# Substitutions in a minibinder against a methyltransferase domain protein

The target is the Methyltransferase small domain-containing protein from Hyphomicrobiales.

Target sequence: MDSVLLGAAVRAGTGQLLDLGAGVGTAGLVALSLDRAKEAVLVERDVATADLAAQNIDDNGFGERARVLPLDIMSPGPMKRAAGLAENFFDVVIANPPFFEAGQGTLAPETSRADARHMDGSALENWARCAAGCARGGGELIVIYPAQGLVHLLNAIAPRFGGVTVLPISPRSGEDATRLLVRGTKGSRAPLTLKATRALHGAAGRDLAPEFDAIFRGQAALDW

Starting binder: MAPPGLVITKSIAKQLFKEYFGDDDDIDDDDEDFQEYYKELGKNKSLYEVAEEVRRRRRRRRR

The two are predicted to dock like this:
Amino acid sequence: MDSVLLGAAVRAGTGQLLDLGAGVGTAGLVALSLDRAKEAVLVERDVATADLAAQNIDDNGFGERARVLPLDIMSPGPMKRAAGLAENFFDVVIANPPFFEAGQGTLAPETSRADARHMDGSALENWARCAAGCARGGGELIVIYPAQGLVHLLNAIAPRFGGVTVLPISPRSGEDATRLLVRGTKGSRAPLTLKATRALHGAAGRDLAPEFDAIFRGQAALDW
Amino acid sequence: MAPPGLVITKSIAKQLFKEYFGDDDDIDDDDEDFQEYYKELGKNKSLYEVAEEVRRRRRRRRR
Repeated sequence: MDSVLLGAAVRAGTGQLLDLGAGVGTAGLVALSLDRAKEAVLVERDVATADLAAQNIDDNGFGERARVLPLDIMSPGPMKRAAGLAENFFDVVIANPPFFEAGQGTLAPETSRADARHMDGSALENWARCAAGCARGGGELIVIYPAQGLVHLLNAIAPRFGGVTVLPISPRSGEDATRLLVRGTKGSRAPLTLKATRALHGAAGRDLAPEFDAIFRGQAALDW
Repeated sequence: MAPPGLVITKSIAKQLFKEYFGDDDDIDDDDEDFQEYYKELGKNKSLYEVAEEVRRRRRRRRR
């Protein structure tokens, strides 16, 4: 449910939102549906997936508030500009990037493994660099990420974003966080804030904490 | 006035299912657990509660 949390994490009063690696558009569309952002641009490199995002925009009646750019964020700047991706423009950039830590599992042939590890490190930095280029001065980046990736995420965003806030999210009070919401401000030098962990479930039982129950019903945003 | 809720299309439902269950990247439309998930989403329920109910039913079937 990471895309719902990400979309719900957008501040009230946001004008222009950019969703980098939008997939089928869930996070950006959540922000629009909660009236947290006025307009959104959804960037997705896979054409079939971008077409689904466009259908989802239409099915939600957001055709005048959202558009999709089928575009690879790794493309050269001139190519991204030609595709219509504005620079120094967006009030907030949101992302749910793939987890980029080397993991155990099936890997491509040895040559490809070396390339995959190198690309993993640079891929997260490339997302952060693209976000910084697109954000206006003083604009925000908001990322949802696995908790075990905290160090890699901070290393990637710190060169271009400051005033970073980390919100750990745990399954239950007293448990270790499994997710992070992280936000930063382009060009800020303010120190990092690590917020108290928020638990998905209440102190007892199976019920969601009220704040997350409202979010997963599409009825509320996350105030953080 | 509350804003209109998000329309949960099949493609959005597939994404949320993959995010929750951590399964393969490709979810078949005919997948029994996904079909149960998508059917239950149409009943004005929490996205998270629907996913938790499907998870509990999967565990019972796989014992």

Every structure and binding outcome here is a computed prediction, and none has been measured.

## Trial 1: K39A

True or false: with K39A, the binder no longer binds as well as the starting design? False; it is predicted to bind about as well. Neither lysine nor alanine at this position in the binder's second helix keeps a contact with the target. The starting design remains the parent sequence, the best so far, on which the next trial builds.

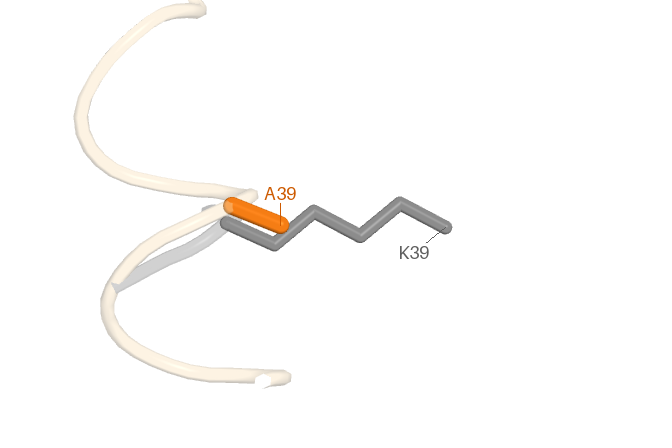
K39A, with no target residue close enough to draw; close-ups show the old side chain in gray, the new in orange and target residues in blue. In every panel, a dashed line is a polar contact in that particular model; a bond that most other predictions lack is treated as absent in the text.

## Trial 2: V7K

Is V7K beneficial, detrimental or neutral? Beneficial, the prediction says, and it joins the parent sequence. The binder's loop residue Val7 rests against target Asn60 and hydrogen-bonds to it through the backbone. Lysine keeps that bond and lies against target Asp59. Its positive charge probably suits this acidic neighbor, although no salt bridge appears.

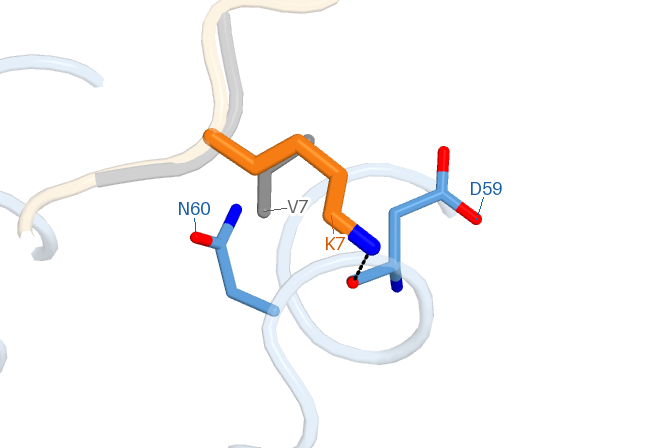
V7K beside target Asp59 and Asn60.

## Trial 3: L6H

Would swapping the parent sequence for the L6H variant improve the binder? No, a large setback is predicted. Binder Leu6, in a loop, leans on target Leu29. Histidine touches both Leu29 and target Val30, but its polar ring is probably a poor match for these hydrophobic side chains. Binder Leu16 and Tyr37 also lose target Met1.

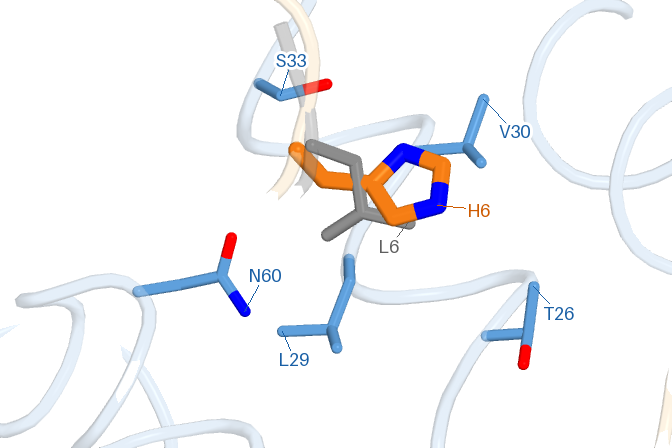
L6H among target Thr26, Leu29, Val30, Ser33 and Asn60.

## Trial 4: K7L

Could K7L give the binder a tighter hold? No, the modelled hold is looser. Leucine keeps lysine's contact with target Asp59 and the backbone bond to target Asn60, though binder Leu16 and Tyr37 part from target Met1. With both leucine and valine trailing lysine, charge seems the likely advantage here.

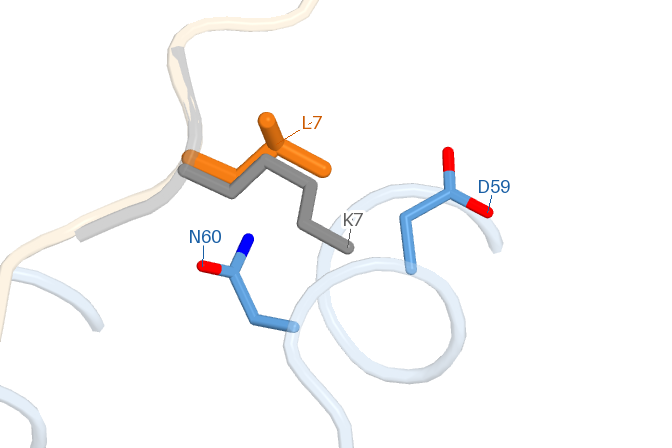
K7L next to target Asp59 and Asn60.

## Trial 5: S46N

If we introduce S46N, should we expect the binder to improve? Yes, improvement is expected, and the substitution is carried forward. Binder Ser46, in the loop before the third helix, sits against target Arg217. Asparagine preserves this contact and adds a hydrogen bond to target Asp213, plausibly because its amide reaches farther than serine's hydroxyl.

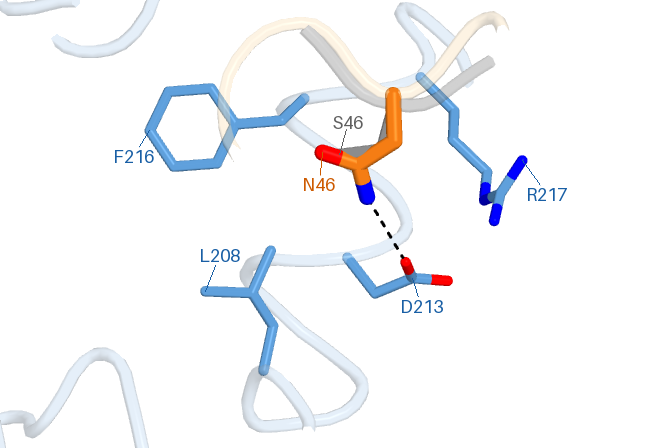
S46N with target Leu208, Asp213, Phe216 and Arg217.

## Trial 6: N46Y

Is N46Y bad news for binding? Yes, very bad news in the prediction. Tyrosine trades the hydrogen bond to target Asp213 for one to target Arg217, while binder Leu16, Tyr20 and Tyr37 all lose target Met1. The bulky ring may shift how the whole binder sits.

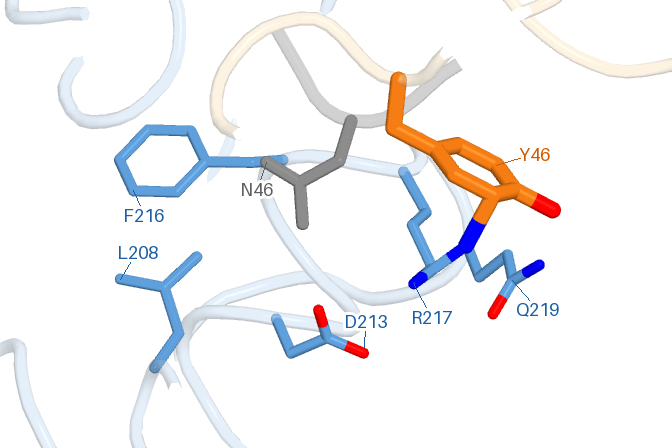
N46Y with target Leu208, Asp213, Phe216, Arg217 and Gln219.

## Trial 7: N46E

True or false: with N46E, the binder falls short of the parent sequence? True, it is predicted to bind far less well. Glutamate still touches target Arg217, but puts a negative charge beside target Asp213, where asparagine makes a hydrogen bond. Repulsion is a likely cause, and binder Leu16 also loses target Met1 and Val4.

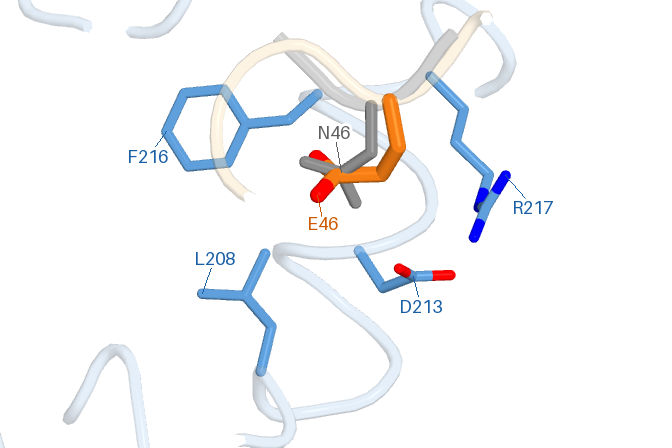
N46E near target Leu208, Asp213, Phe216 and Arg217.

## Trial 8: S11T

Which word fits S11T: beneficial, detrimental or neutral? Neutral, as computed, so serine stays. Binder Ser11, in the first helix, touches target Val24 and Leu52 and hydrogen-bonds to target Asn56. Threonine gives up Val24 but retains a hydroxyl and the bond, which may be what matters most.

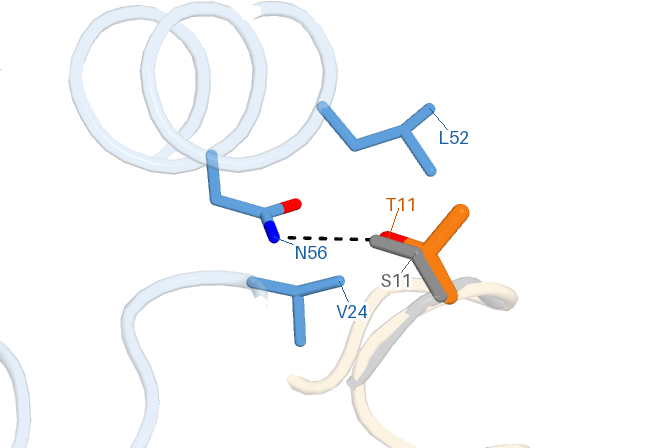
S11T beside target Val24, Leu52 and Asn56.

## Trial 9: A2S

Would replacing the parent sequence with the A2S variant help? No, it is predicted to be a lateral change. Ala2, in the binder's opening loop, touches target Gln219, whereas serine finds no lasting partner. That contact appears dispensable.

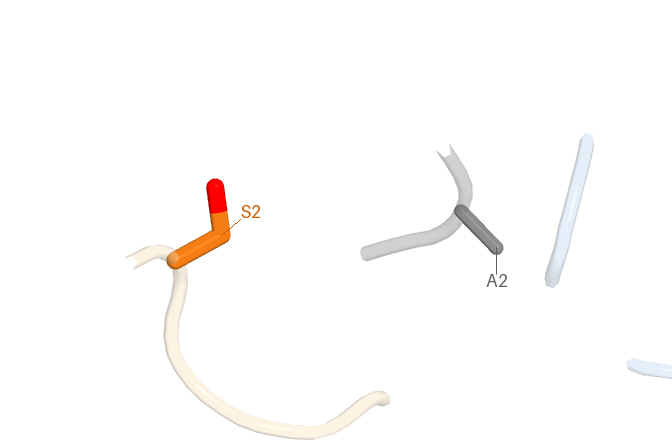
A2S, with the old binder laid onto the new pose and no target residue near enough to draw.

## Trial 10: P3I

Could P3I tighten the binder's hold? No, the predicted hold stays similar. The binder's loop residue Pro3 only grazes target Ser33, while isoleucine settles against target Arg217 and Gly218. Binder Lys7 meanwhile loses target Asp59, so contacts are rearranged without evident benefit.

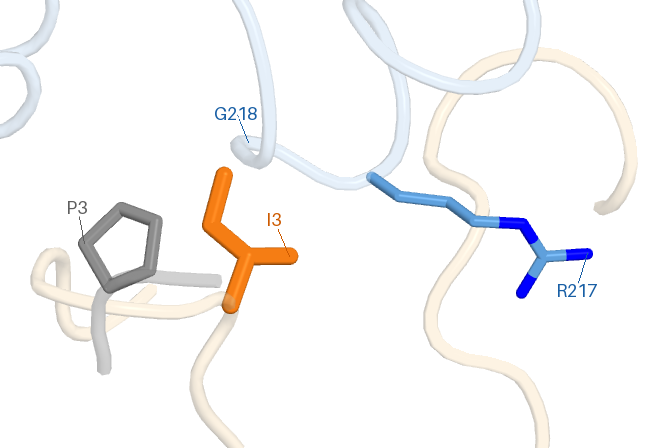
P3I near target Arg217 and Gly218, with the old binder laid onto the new pose.

## Trial 11: K45D

Should we expect K45D to improve the binder? No, expect no meaningful change. Binder Lys45, in a loop, brushes target Phe216 and Arg217, and aspartate forms a salt bridge with that arginine. The cost of drawing the charges out of water may offset their attraction. The parent sequence keeps lysine.

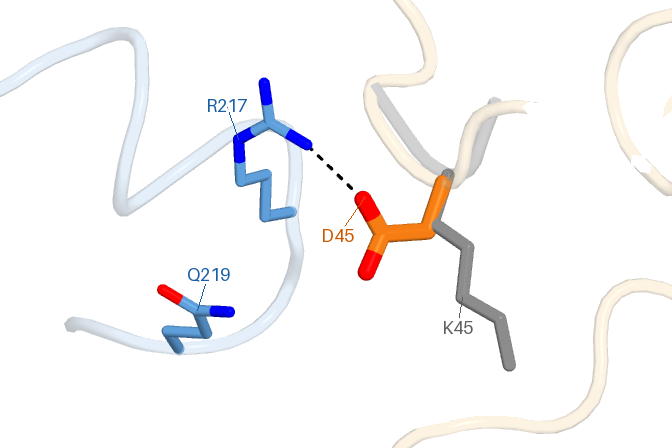
K45D beside target Arg217 and Gln219.

## Trial 12: E19Y

Does E19Y spell bad news for binding? Yes, predicted binding is far worse. Glu19, in the binder's first helix, hydrogen-bonds to the backbone of target Met1, Asp2 and Ser3, and also to target Ser3 and Asn96 directly. Tyrosine bonds to target Asp2 and Arg179 instead, and binder Leu16 and Tyr37 lose Met1. A large ring with one hydroxyl apparently cannot replace a carboxylate that accepts several hydrogen bonds.

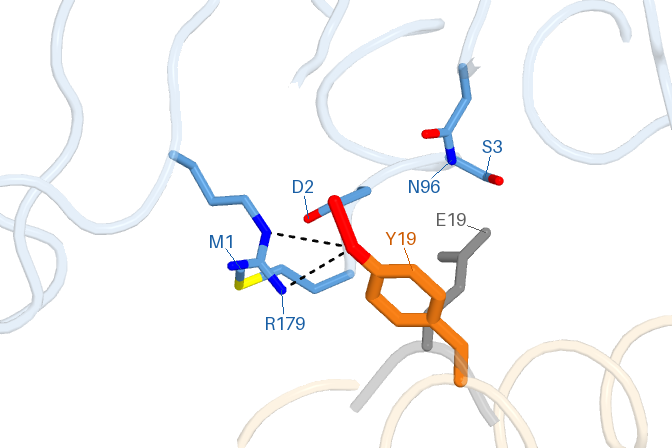
E19Y among target Met1, Asp2, Ser3, Asn96 and Arg179.

## Trial 13: D23I

True or false: with D23I, the binder no longer matches the parent sequence in binding strength, and falls behind? False; it is now predicted to bind better, and isoleucine is kept. Neither residue at this binder loop position has a lasting contact with the target, so the contacts do not explain the gain.

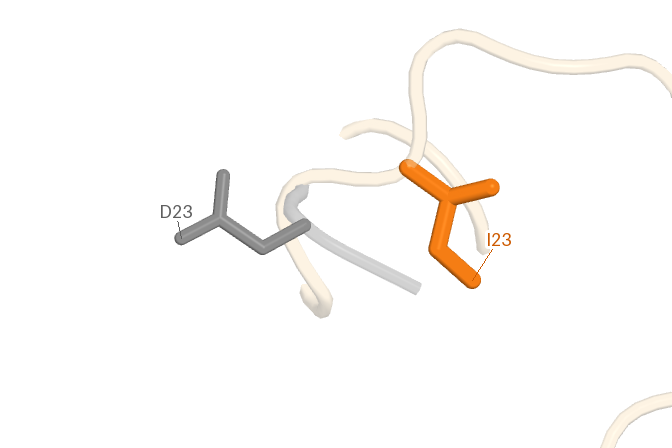
D23I, with the old binder laid onto the new pose and no target residue within drawing range.

## Trial 14: S11L

Would you call S11L beneficial, detrimental or neutral? Detrimental, by prediction. Leucine still touches target Leu52 but loses target Val24 and the hydrogen bond to target Asn56, and binder Thr9 stops packing against that asparagine. Since threonine loses Val24 without harm, the missing hydroxyl or the extra bulk is the likelier cause.

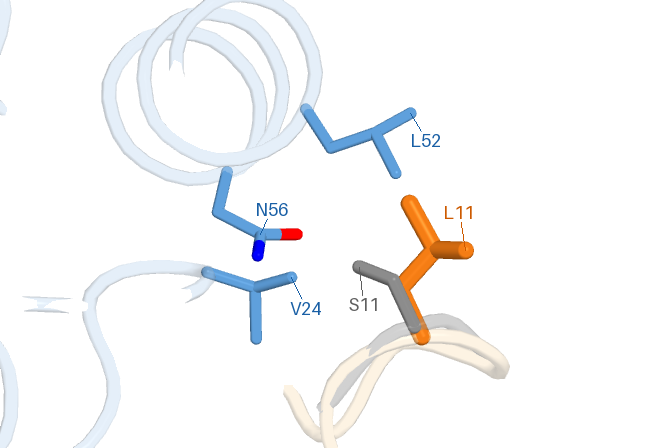
S11L beside target Val24, Leu52 and Asn56.

## Trial 15: P4E

Would trading the parent sequence for the P4E variant be an improvement? No, the computed result is a sideways move. Pro4, in the binder's opening loop, only skims target Ser33, and glutamate makes no stable contact, so little seems to be at stake.

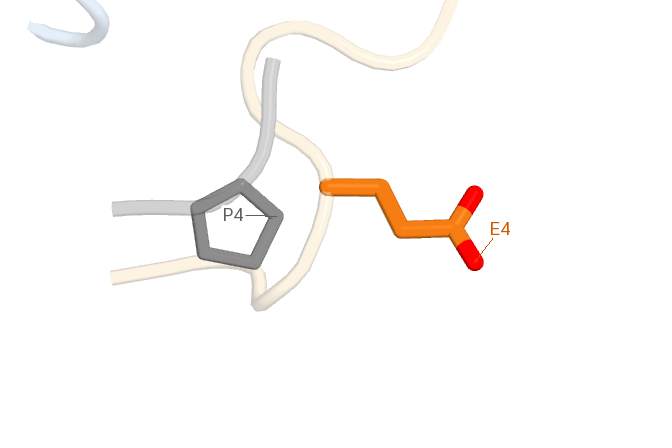
P4E, with no target residue close enough to draw.

## Trial 16: Q15A

Could Q15A give the binder a firmer grip? No, the modelled grip is much the same, and glutamine stays. Gln15, in the binder's first helix, lies against target Val24, which alanine hardly reaches. Binder Leu16 picks up target Thr26, perhaps compensating.

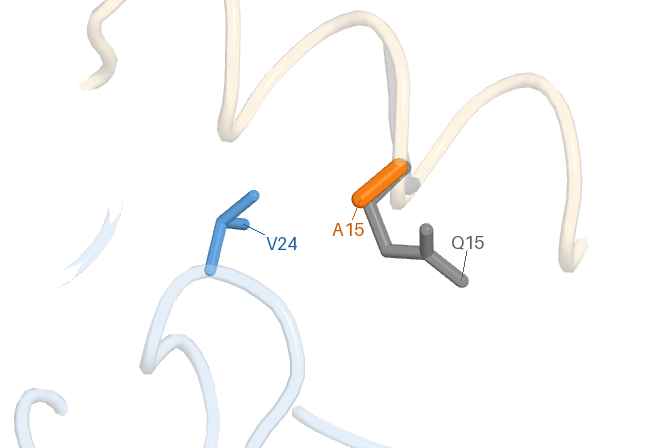
Q15A next to target Val24.

## Trial 17: A51G

If we introduce A51G, should the binder improve? No, expect a steep decline. Ala51, in the binder's third helix, lightly touches target Met1, and glycine loses even that. Binder Leu16 also loses target Val4, and binder Glu52 its hydrogen bond to target His201. Glycine's flexibility may unsettle the helix that positions other contacts.

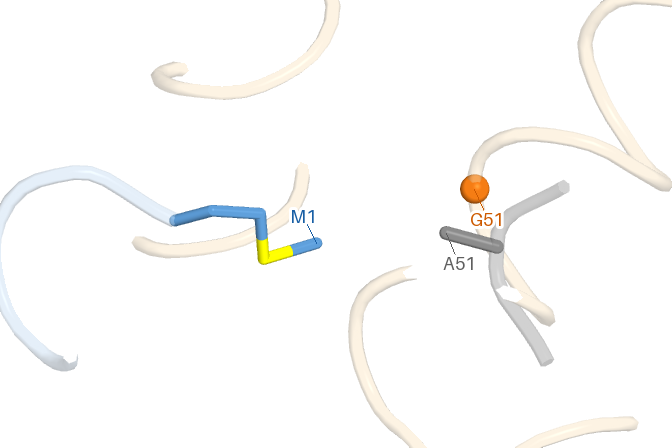
A51G next to target Met1.

## The resulting design

The best design carries V7K, S46N and D23I, and is predicted to bind far better than the start, with a confidently modelled interface.

Final sequence: MAPPGLKITKSIAKQLFKEYFGIDDDIDDDDEDFQEYYKELGKNKNLYEVAEEVRRRRRRRRR

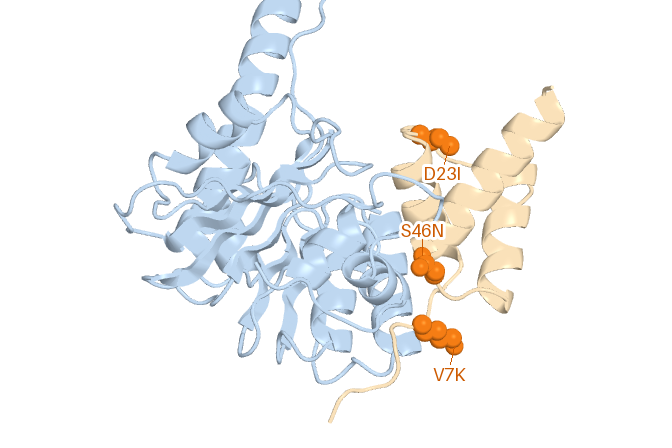
The final complex, with the target pale blue, the binder pale orange and side chains that differ from the start as orange spheres.

## What does this target want from a binder?

The predictions favor a binder that surrounds the start of the target chain. Binder Glu19 offers a carboxylate to the backbone there, while binder Leu16, Tyr20, Tyr37, Leu47 and Tyr48 gather around target Met1. Most setbacks loosen this cluster, though no trial substitutes those five residues.

Nearby, they favor hydrophobic Leu6 against target Leu29, positive Lys7 by target Asp59, and a small hydroxyl side chain at binder position 11 for target Asn56. Toward the target's other end, they favor binder Asn46 bonding to target Asp213, alongside binder Leu47's backbone bond to target Phe216 and binder Glu49's salt bridge with target Arg217. Binder Ile23 is preferred for reasons the contacts leave open.

In the binder, the predictions argue against histidine at 6, leucine at 7 or 11, tyrosine at 19 or 46, glutamate at 46 and glycine at 51. The substitutions tried at 2, 3, 4, 15, 39 and 45 make little predicted difference, even when they add a contact.